Interviewer: A helix tyrosine, with both a ring and a hydroxyl to offer, marks this site on the HTH merR-type domain of SoxR, the redox-sensitive transcriptional activator of Escherichia coli.

The target is: LLTPGEVAKRSGVAVSALHFYESKGLITSIRNSGNQRRYKRDVLRYVAIIKIAQRIGIPLATIGEAFGV

The starting antibody Fv is: VH: EVQLLESGGGLVQPGGSLRLSCAASGFTVSKKNMSWVRQAPGKGLEWVSSIMRLFDEIYYADSVKGRFTISRDNSKNTLYLQMNSLRAEDTAVYYCARFPGIHSPAEAGKAVWGQGTTVTVSS VL: QAVLTQPASLSASPGASASLTCTLRSGISVDDEYIYWYQQKPGSPPQYLLRYQSDFNKQQGSGVPSRFSGSKDASANAGILLISGLQSEDEADYYCMIHLSSAIVFGGGTKLTVL

Co-folded model of the target and the binder:
């Protein structure tokens, strides 16, 4: 599992962006006993897709529809 | 009302082929992750295949890889399972299902199953 | 070795509680997984009950009574479906399910008998 800081560093997004994506149902986290977020490594692929889609102007709601949200 | 209705089951000899259909109403098949799950008589549930909305990624259980093909026809709002080289062990009730993906936790309470269609593979 | 292992059967009395286990194979940690639970009555398709990852990350299925709940036993590497206040209509088959990266996996199912 990856920490939010590790995902943010590798994905080039802020940790707050990860929390925001999760709040919109675009990614999911694992919560440990202390309620701290951890991510499976495949989250890096989904964050990259979200980041690219946003960069080319696709609205977040449209990205959500693509992920089945 | 969201519904899934399977059809195309029947009796077929080993080595034969069948195509199952799953007609959806109340939602658009191309906008959701869709799956086939089967249940042999007196046995448990076995996942067969999924088609993911994201990039139309397709996954198969090892037991059916190379023999089964999942697809969908968006104009008919219908999911398909083409089954070739059928074996006796493929005998089951086949369910069409809409499962929430791992990236859609908000839809977890909205899982939808059809009533199933029976496939019997027998000499 | 099966990915998910459930006992084949379990019996409990009306009004009591039943604890249905779903043990994950070595190499897959229950702490890292969302455990989905389904109920199936004879002649019917399965119905979704709930999902449990942790006490901070869980969801009850629509219309599912609160007497159904999820938990985990990390020392046994198992998900748990707890059914309290058992009623005769709870007699059914119960399946656990997980998402792996390229597959969906069901447990073998537990037949719950309410005596």
């Amino acid at each position: 599992l990856l920490t939010p800081g590790e995902v943010a560093k590798r994905s080039g997004v802020a940790v707050s962006a990860l929390h925001f994506y999760e709040s919109k149902g675009l990614i999911t986290s694992i919560r440990n006993s202390g309620n701290q977020r951890r991510y499976k490594r495949d989250v890096l692929r989904y964050v990259a897709i979200i980041k690219i889609a946003q960069r080319i102007g696709i609205p977040l709601a449209t990205i959500g529809e693509a992920f089945g949200v | 009302e969201v519904q899934l209705l399977e059809s195309g089951g029947g009796l077929v000899q080993p080595g034969g082929s069948l195509r199952l259909s799953c007609a959806a109403s109340g939602f658009t098949v191309s906008k959701k992750n869709m799956s086939w799950v089967r249940q042999a008589p007196g046995k448990g549930l076995e996942w067969v295949s999924s088609i993911m909305r994201l990039f139309d990624e397709i996954y198969y259980a090892d037991s059916v890889k190379g023999r089964f093909t999942i697809s969908r026809d968006n104009s008919k709002n219908t999911l398909y399972l083409q089954m070739n080289s059928l074996r006796a062990e493929d005998t089951a009730v086949y369910y069409c299902a809409r499962f929430p993906g791992i990236h859609s936790p908000a839809e977890a309470g909205k899982a939808v199953w059809g009533q199933g269609t029976t496939v019997t593979v027998s000499s | 070795q099966a990915v998910l292992t459930q006992p084949a059967s379990l019996s409990a009395s009306p009004g009591a509680s039943a604890s249905l286990t779903c043990t994950l194979r070595s190499g897959i940690s229950v702490d890292d997984e969302y455990i989905y639970w389904y109920q199936q009555k004879p002649g019917s398709p399965p119905q979704y009950l709930l999902r449990y990852q942790s006490d901070f990350n869980k969801q009850q299925g629509s219309g599912v009574p609160s007497r159904f709940s999820g938990s985990k036993d990390a020392s046994a590497n198992a998900g748990i479906l707890l059914i309290s206040g058992l009623q005769s209509e709870d007699e059914a088959d119960y399946y656990c399910m997980i998402h792996l990266s390229s597959a969906i996996v069901f447990g073998g199912g537990t037949k719950l008998t309410v005596l």

Designer: All structures here are computed, and the binding effects are predicted from them rather than measured. Binder residues are labelled heavy or light and numbered sequentially along each chain; unlabelled residues are the target's.

Interviewer: The first trial is heavy R53->D / light D32->I / light E33->H. Heavy R53 hydrogen-bonds to the E65 and A66 backbone, light D32 touches L1 and K40, and light E33 forms a salt bridge with K40. Where does the variant land?

Designer: Below the start, our initial reference, in predicted affinity. No reliable pose emerges. Losing those polar contacts may hurt, but no substitution can be singled out.

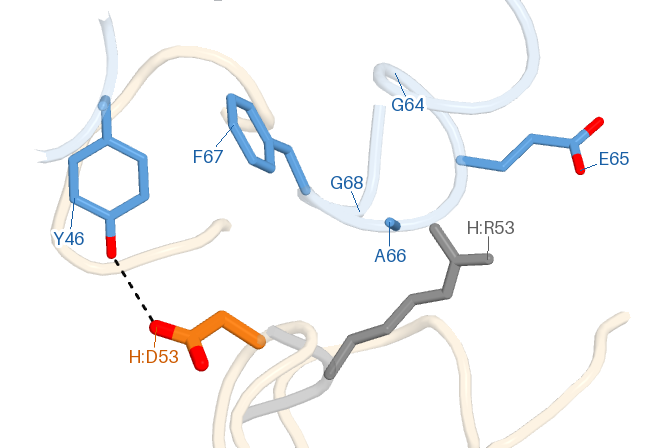
Heavy R53->D near E65 and A66, with the old side chain gray, the new one orange and target residues blue. Here and below, any dashes link polar atoms that lie close in one sampled model; a bond that most other predictions lack is treated as absent in the text.

Interviewer: Heavy H103, in CDR-H3, rests against Y46 and hydrogen-bonds to it. How would affinity compare with heavy H103->D?

Designer: It is predicted to be lower. The pose is uncertain, though nearby D42 might repel an aspartate.

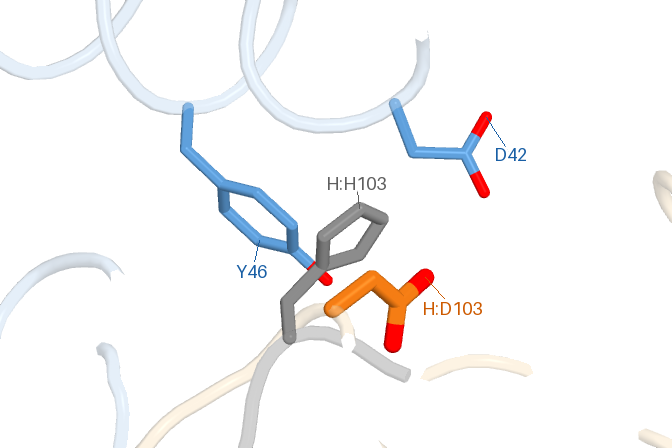
Heavy H103->D near D42 and Y46, with the old binder laid onto the new pose.

Interviewer: Is heavy H103->Y, at that same Y46 contact, likely to harm binding?

Designer: Yes, it is predicted to. Without a dependable pose, the reason stays open.

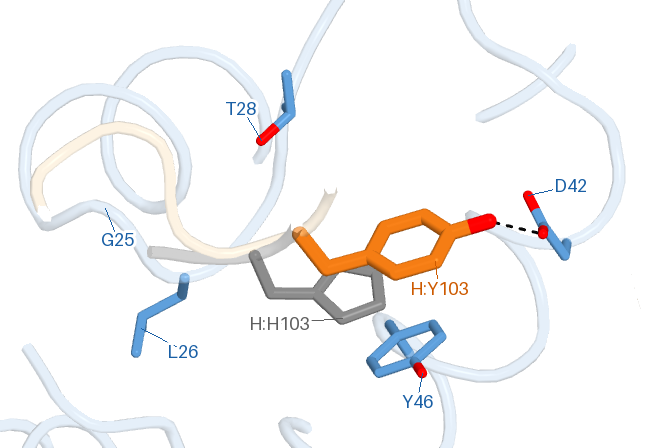
Heavy H103->Y near T28, D42 and Y46.

Interviewer: Light D31, in CDR-L1, only grazes I30. Is light D31->M likely to strengthen binding?

Designer: No, the prediction is neutral, so the start remains the reference. Methionine also just brushes I30, probably too peripheral to matter.

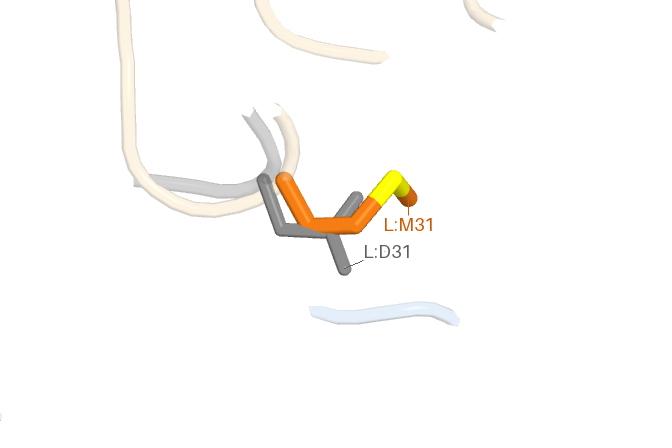
Light D31->M, with no target residue close enough to draw.

Interviewer: Light S54, in CDR-L2, scarcely reaches R31. Where does light S54->W land?

Designer: Above the reference in predicted affinity, and it is carried forward. Tryptophan lies against R31, N32 and S33 and hydrogen-bonds to the R31 backbone. Its broad ring plausibly covers surface that serine leaves exposed in this design.

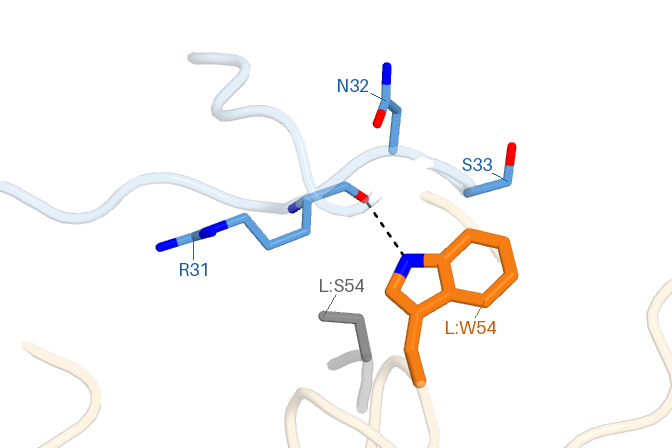
Light S54->W beside R31, N32 and S33.

Interviewer: Heavy H103 now contacts L26, I27, T28, Y46 and F67, while light Y34 meets I30 and the S29 backbone. Imagine heavy H103->Y / light Y34->H / light W54->S. How would affinity compare?

Designer: Modelled affinity is lower. Heavy Y103 hydrogen-bonds to D42, but light H34 only skims the target, and light S54 keeps just R31. The thinner light-chain contact may be responsible.

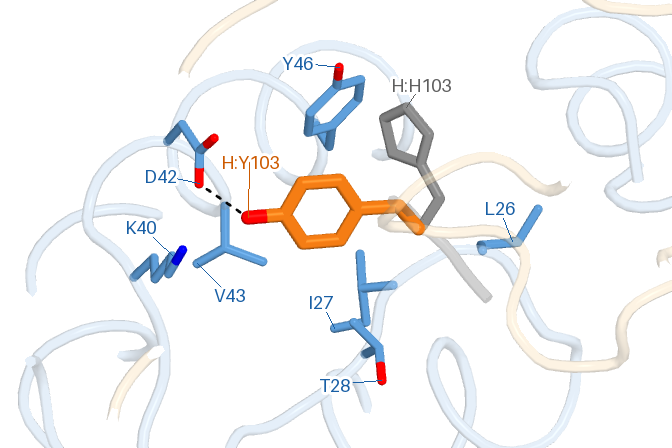
Heavy H103->Y among I27, T28, D42, V43 and Y46.

Interviewer: Is heavy H103->Y / light W54->L likely to be harmful, replacing the rings against Y46 and R31?

Designer: Yes, harm is predicted. Heavy Y103 touches Y46 and F67, while light L54 reaches R31 and N32 but misses S33. The salt bridge from heavy E57 to R45 also disappears, and either loss could contribute.

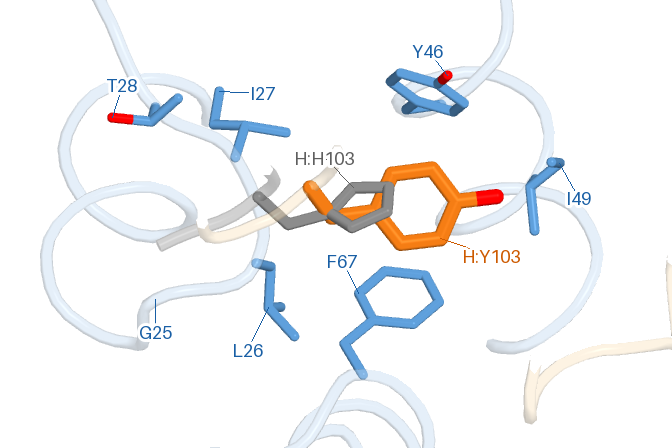
Heavy H103->Y near T28, Y46 and F67.

Interviewer: Light F56, in CDR-L2, lies against R31 and N35. Is light F56->T likely to strengthen binding?

Designer: No, it is predicted to weaken it greatly, with no trustworthy pose. A short, branched threonine presumably cannot replace a flat ring against the arginine.

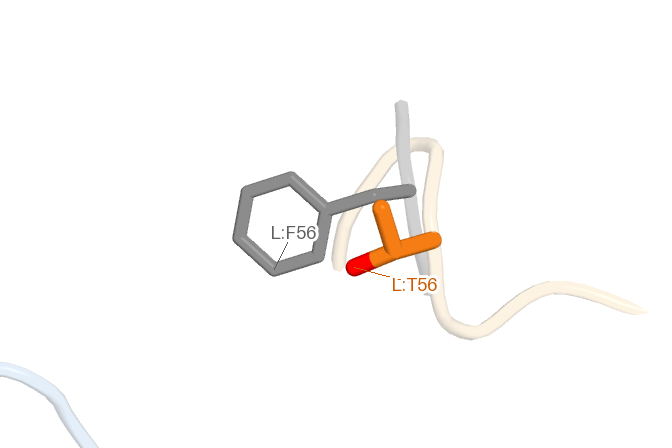
Light F56->T, with the old binder laid onto the new pose and no target residue close enough to draw.

Interviewer: Heavy Y59 hydrogen-bonds to R45, and light Q53 and light W54 to the R31 backbone. Where does heavy Y59->W / light Q53->W / light W54->E land?

Designer: Far below the reference in the predictions, without a reliable pose. Added bulk may disrupt those bonds just as the ring over R31 is removed, but the effects cannot be separated.

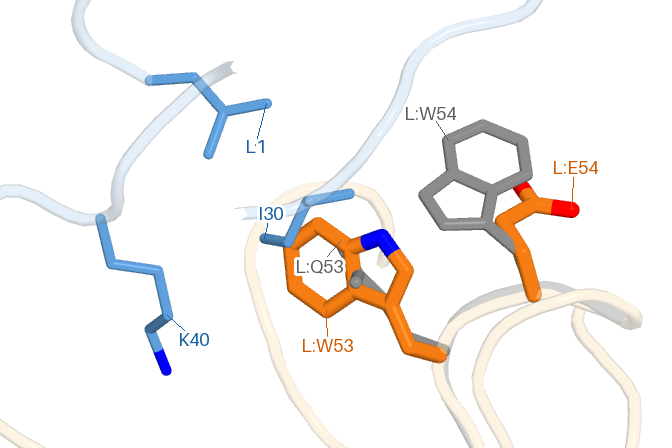
Light Q53->W / light W54->E with L1, I30 and K40, the old binder laid onto the new pose.

Interviewer: Light S29, in CDR-L1, has no lasting target contact. How would light S29->N compare?

Designer: Predicted affinity is roughly unchanged, and the substitution is dropped. Asparagine finds no steady partner either, which probably explains it.

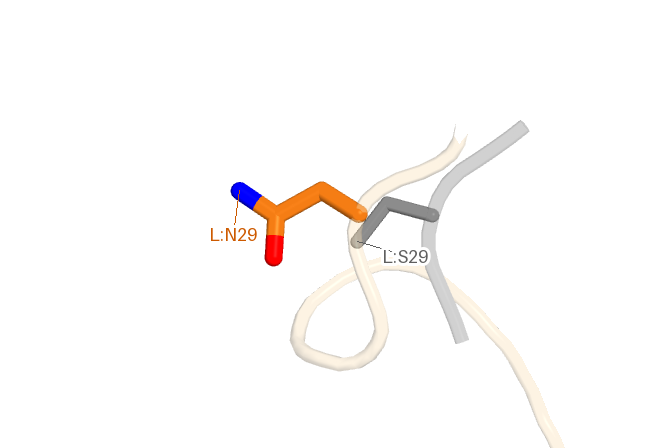
Light S29->N, with no target residue close enough to draw.

Interviewer: With light W54 in place, heavy H103 reaches from L26 and I27 across to Y46 and F67. Is heavy H103->Y alone harmful here?

Designer: No, it is predicted to be neutral, and histidine stays. Tyrosine retains only a backbone hydrogen bond to T28, but heavy K31 and heavy N33 gain contacts with A66 and F67, perhaps compensating. Its effect seems to depend on the surrounding design.

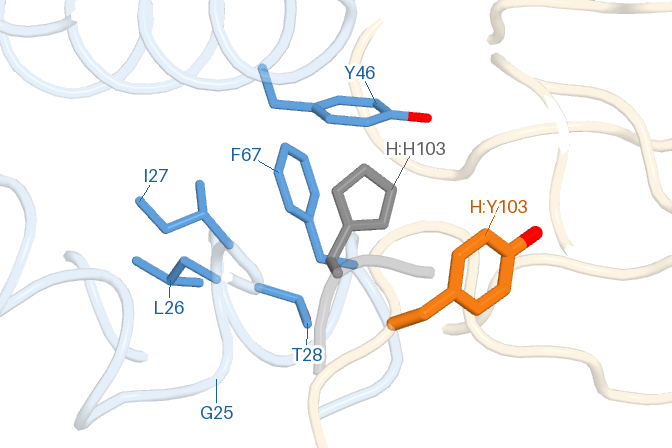
Heavy H103->Y near I27, T28, Y46 and F67.

Interviewer: Light W54->L / light F56->E replaces both rings along the stretch from R31 to N35. Is stronger binding likely?

Designer: No, much weaker binding is predicted. No pose is convincing, but the result suggests that a negative charge near R31 does not make up for aromatic packing.

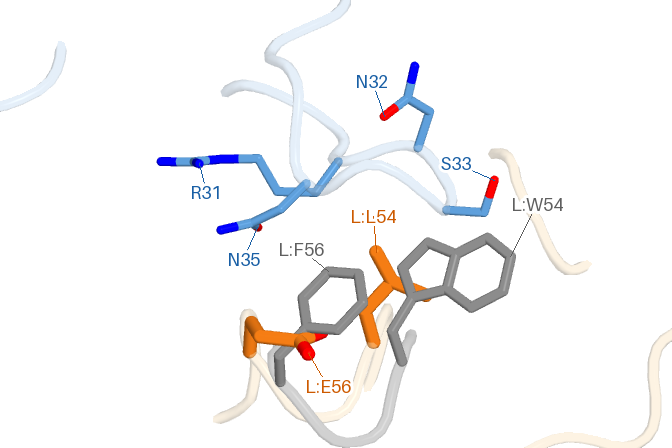
Light W54->L / light F56->E near R31, N32, S33 and N35.

Interviewer: Back at the histidine between I27 and Y46, where does heavy H103->N land?

Designer: Probably below the reference, though the prediction is uncertain. Asparagine keeps the backbone bonds with I27 and T28 and hydrogen-bonds to Y46. It loses packing against L26 and F67, which may matter in this setting.

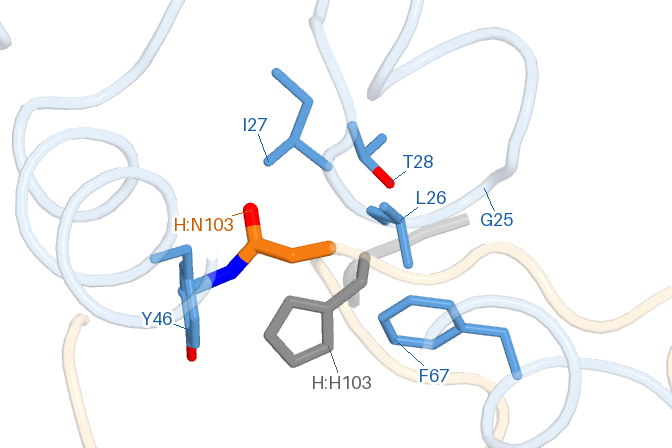
Heavy H103->N among L26, I27, T28, Y46 and F67.

Interviewer: In CDR-H3, the heavy S104 backbone bonds to T28, and heavy E107 touches G68. How would heavy S104->N / heavy E107->Q compare?

Designer: Computed affinity is comparable, so the reference stands. The pose shifts, with heavy N104 bonding to T28 and the G25 backbone while heavy Q107 hardly touches the target. Gains and losses may cancel.

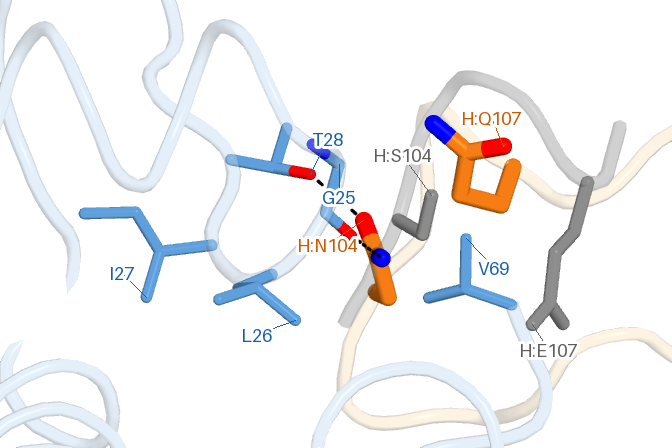
Heavy S104->N / heavy E107->Q near G25, T28 and V69, with the old binder laid onto the new pose.

Interviewer: Heavy R53 rests on A66, heavy I102 on Y46, and light Y34 on I30, with a bond to S29. Is heavy R53->V / heavy I102->E / light Y34->H likely to be harmful?

Designer: No, it is predicted to help, and all three enter the reference. Heavy V53 fits against A66 and G68, and light H34 preserves the tyrosine's contacts. Heavy E102 forms a salt bridge with K40, despite sitting near the like-charged D42. The charge pair and compact packing may both help, but neither is isolated.

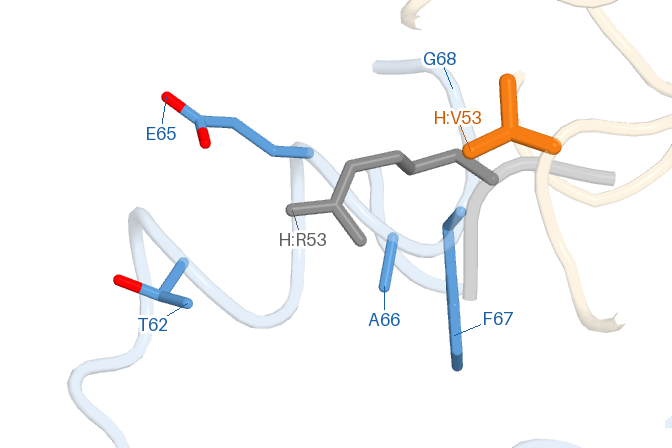
Heavy R53->V near E65, A66 and G68.

Interviewer: Heavy S104 now grazes G25 and V69, heavy P105 rests on T28, and light F56 still covers R31 and N35. Is heavy S104->N / heavy P105->A / light F56->S likely to strengthen binding?

Designer: No, it is modelled as neutral and is not kept. The heavy N104 backbone bonds to T28, heavy A105 touches G25, and light S56 hydrogen-bonds to N35. New polar contacts may offset the missing ring.

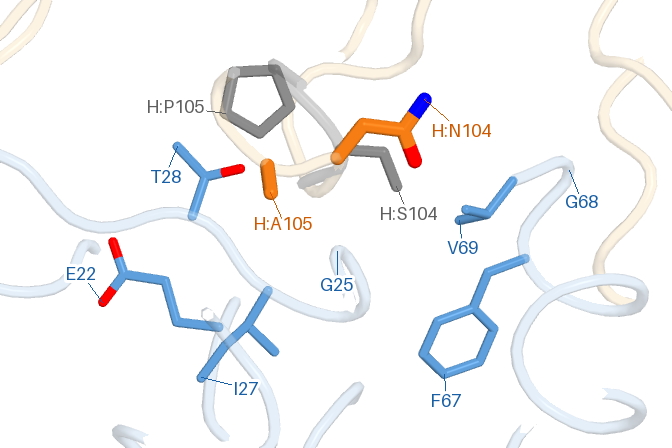
Heavy S104->N / heavy P105->A near G25, T28 and V69.

Interviewer: At that same contact with R31 and N35, where does light F56->Y land?

Designer: Above the reference in predicted affinity, and it takes over. Tyrosine keeps the packing and adds hydrogen bonds to the N32 and S33 backbone. The hydroxyl is the only chemical difference, so it is the likely cause.

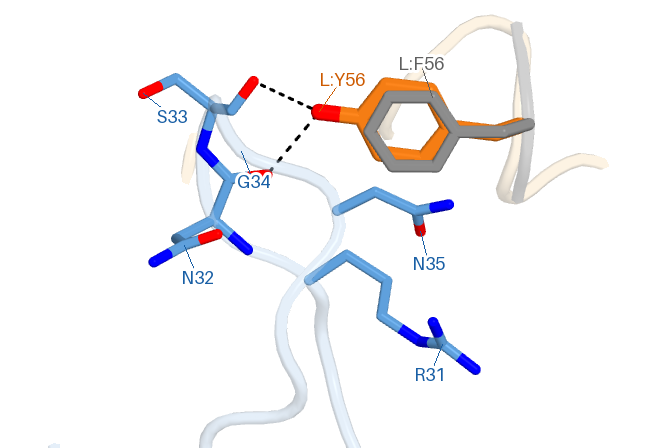
Light F56->Y beside R31, N32, S33 and N35.

Interviewer: Next to that tyrosine, light N57 also leans on R31. How would light Y56->S / light N57->S compare?

Designer: Lower affinity is expected. Light S56 bonds to N35, and light S57 only brushes S29 and R31. Two small side chains probably leave too much of the arginine uncovered.

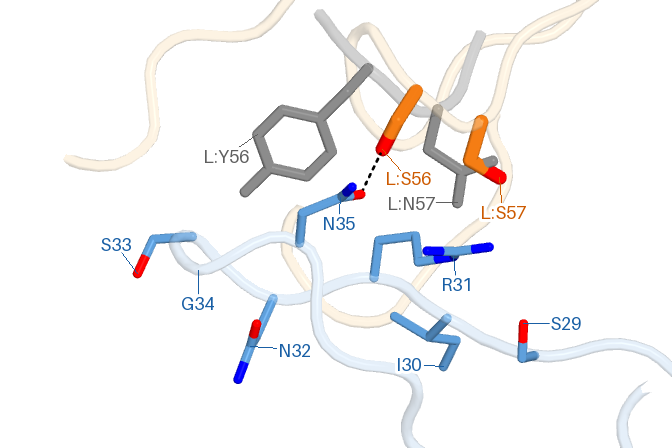
Light Y56->S / light N57->S near S29, R31 and N35.

Interviewer: Heavy H103 now contacts Y46 and F67, and light W54 spans R31 to S33. Is heavy H103->N / light W54->S likely to be harmful?

Designer: No, it is predicted to be beneficial, and both are kept. Heavy N103 rests on Y46 and bonds to the L26 backbone, while light S54 touches R31. Light D32 and light N57 gain hydrogen bonds to K40 and S29, though light Y56 loses its bonds to N32 and S33. Earlier comparisons favor neither residue alone, so the altered surroundings may matter; the contacts do not fully explain it.

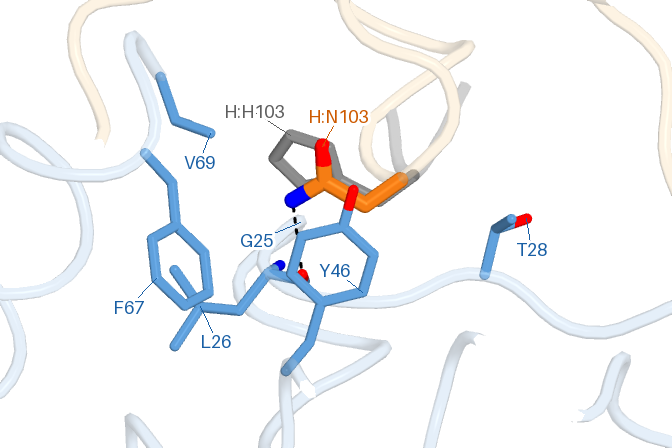
Heavy H103->N near L26, Y46 and F67.

Interviewer: Which design ranks best overall?

Designer: That one, predicted to be far better than the start, with a moderately confident interface. It carries heavy R53->V / heavy I102->E / heavy H103->N / light Y34->H / light F56->Y.

Its sequence is: VH: EVQLLESGGGLVQPGGSLRLSCAASGFTVSKKNMSWVRQAPGKGLEWVSSIMVLFDEIYYADSVKGRFTISRDNSKNTLYLQMNSLRAEDTAVYYCARFPGENSPAEAGKAVWGQGTTVTVSS VL: QAVLTQPASLSASPGASASLTCTLRSGISVDDEHIYWYQQKPGSPPQYLLRYQSDYNKQQGSGVPSRFSGSKDASANAGILLISGLQSEDEADYYCMIHLSSAIVFGGGTKLTVL

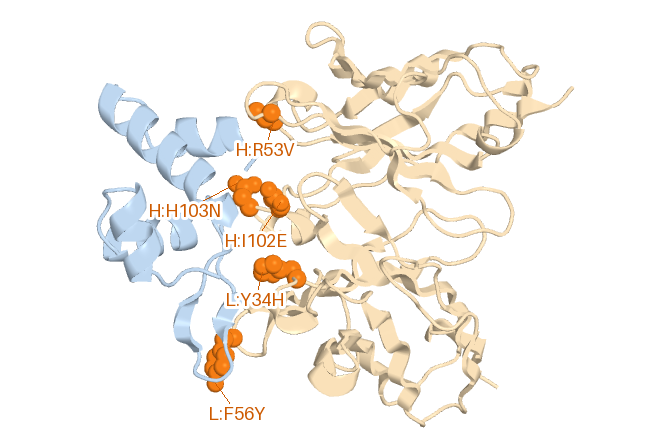
The whole final complex, target pale blue and binder pale orange, with side chains that differ from the start as orange spheres.

Interviewer: What does this target want from a binder?

Designer: The predictions favor an aromatic ring at light 56 against R31 and N35, preferably tyrosine, with polar light Q53 and light N57 bonding to the nearby backbone. Light 54 suits tryptophan or serine, depending on the other substitutions.

On the helices, they favor a design with hydrophobic heavy V53, L54 and F55 covering the target's Y46, I49, A66 and F67. Heavy 103 suits an uncharged polar side chain beside Y46, asparagine in the best combination. Acidic heavy E57 and light E33 pair with R45 and K40, while heavy E102 ends up hydrogen-bonded to Y46.

They disfavor aspartate at heavy 103, threonine at light 56, and combinations that trade the rings around R31 for glutamate. Shrinking light 56 appears tolerable only with compensating contacts elsewhere.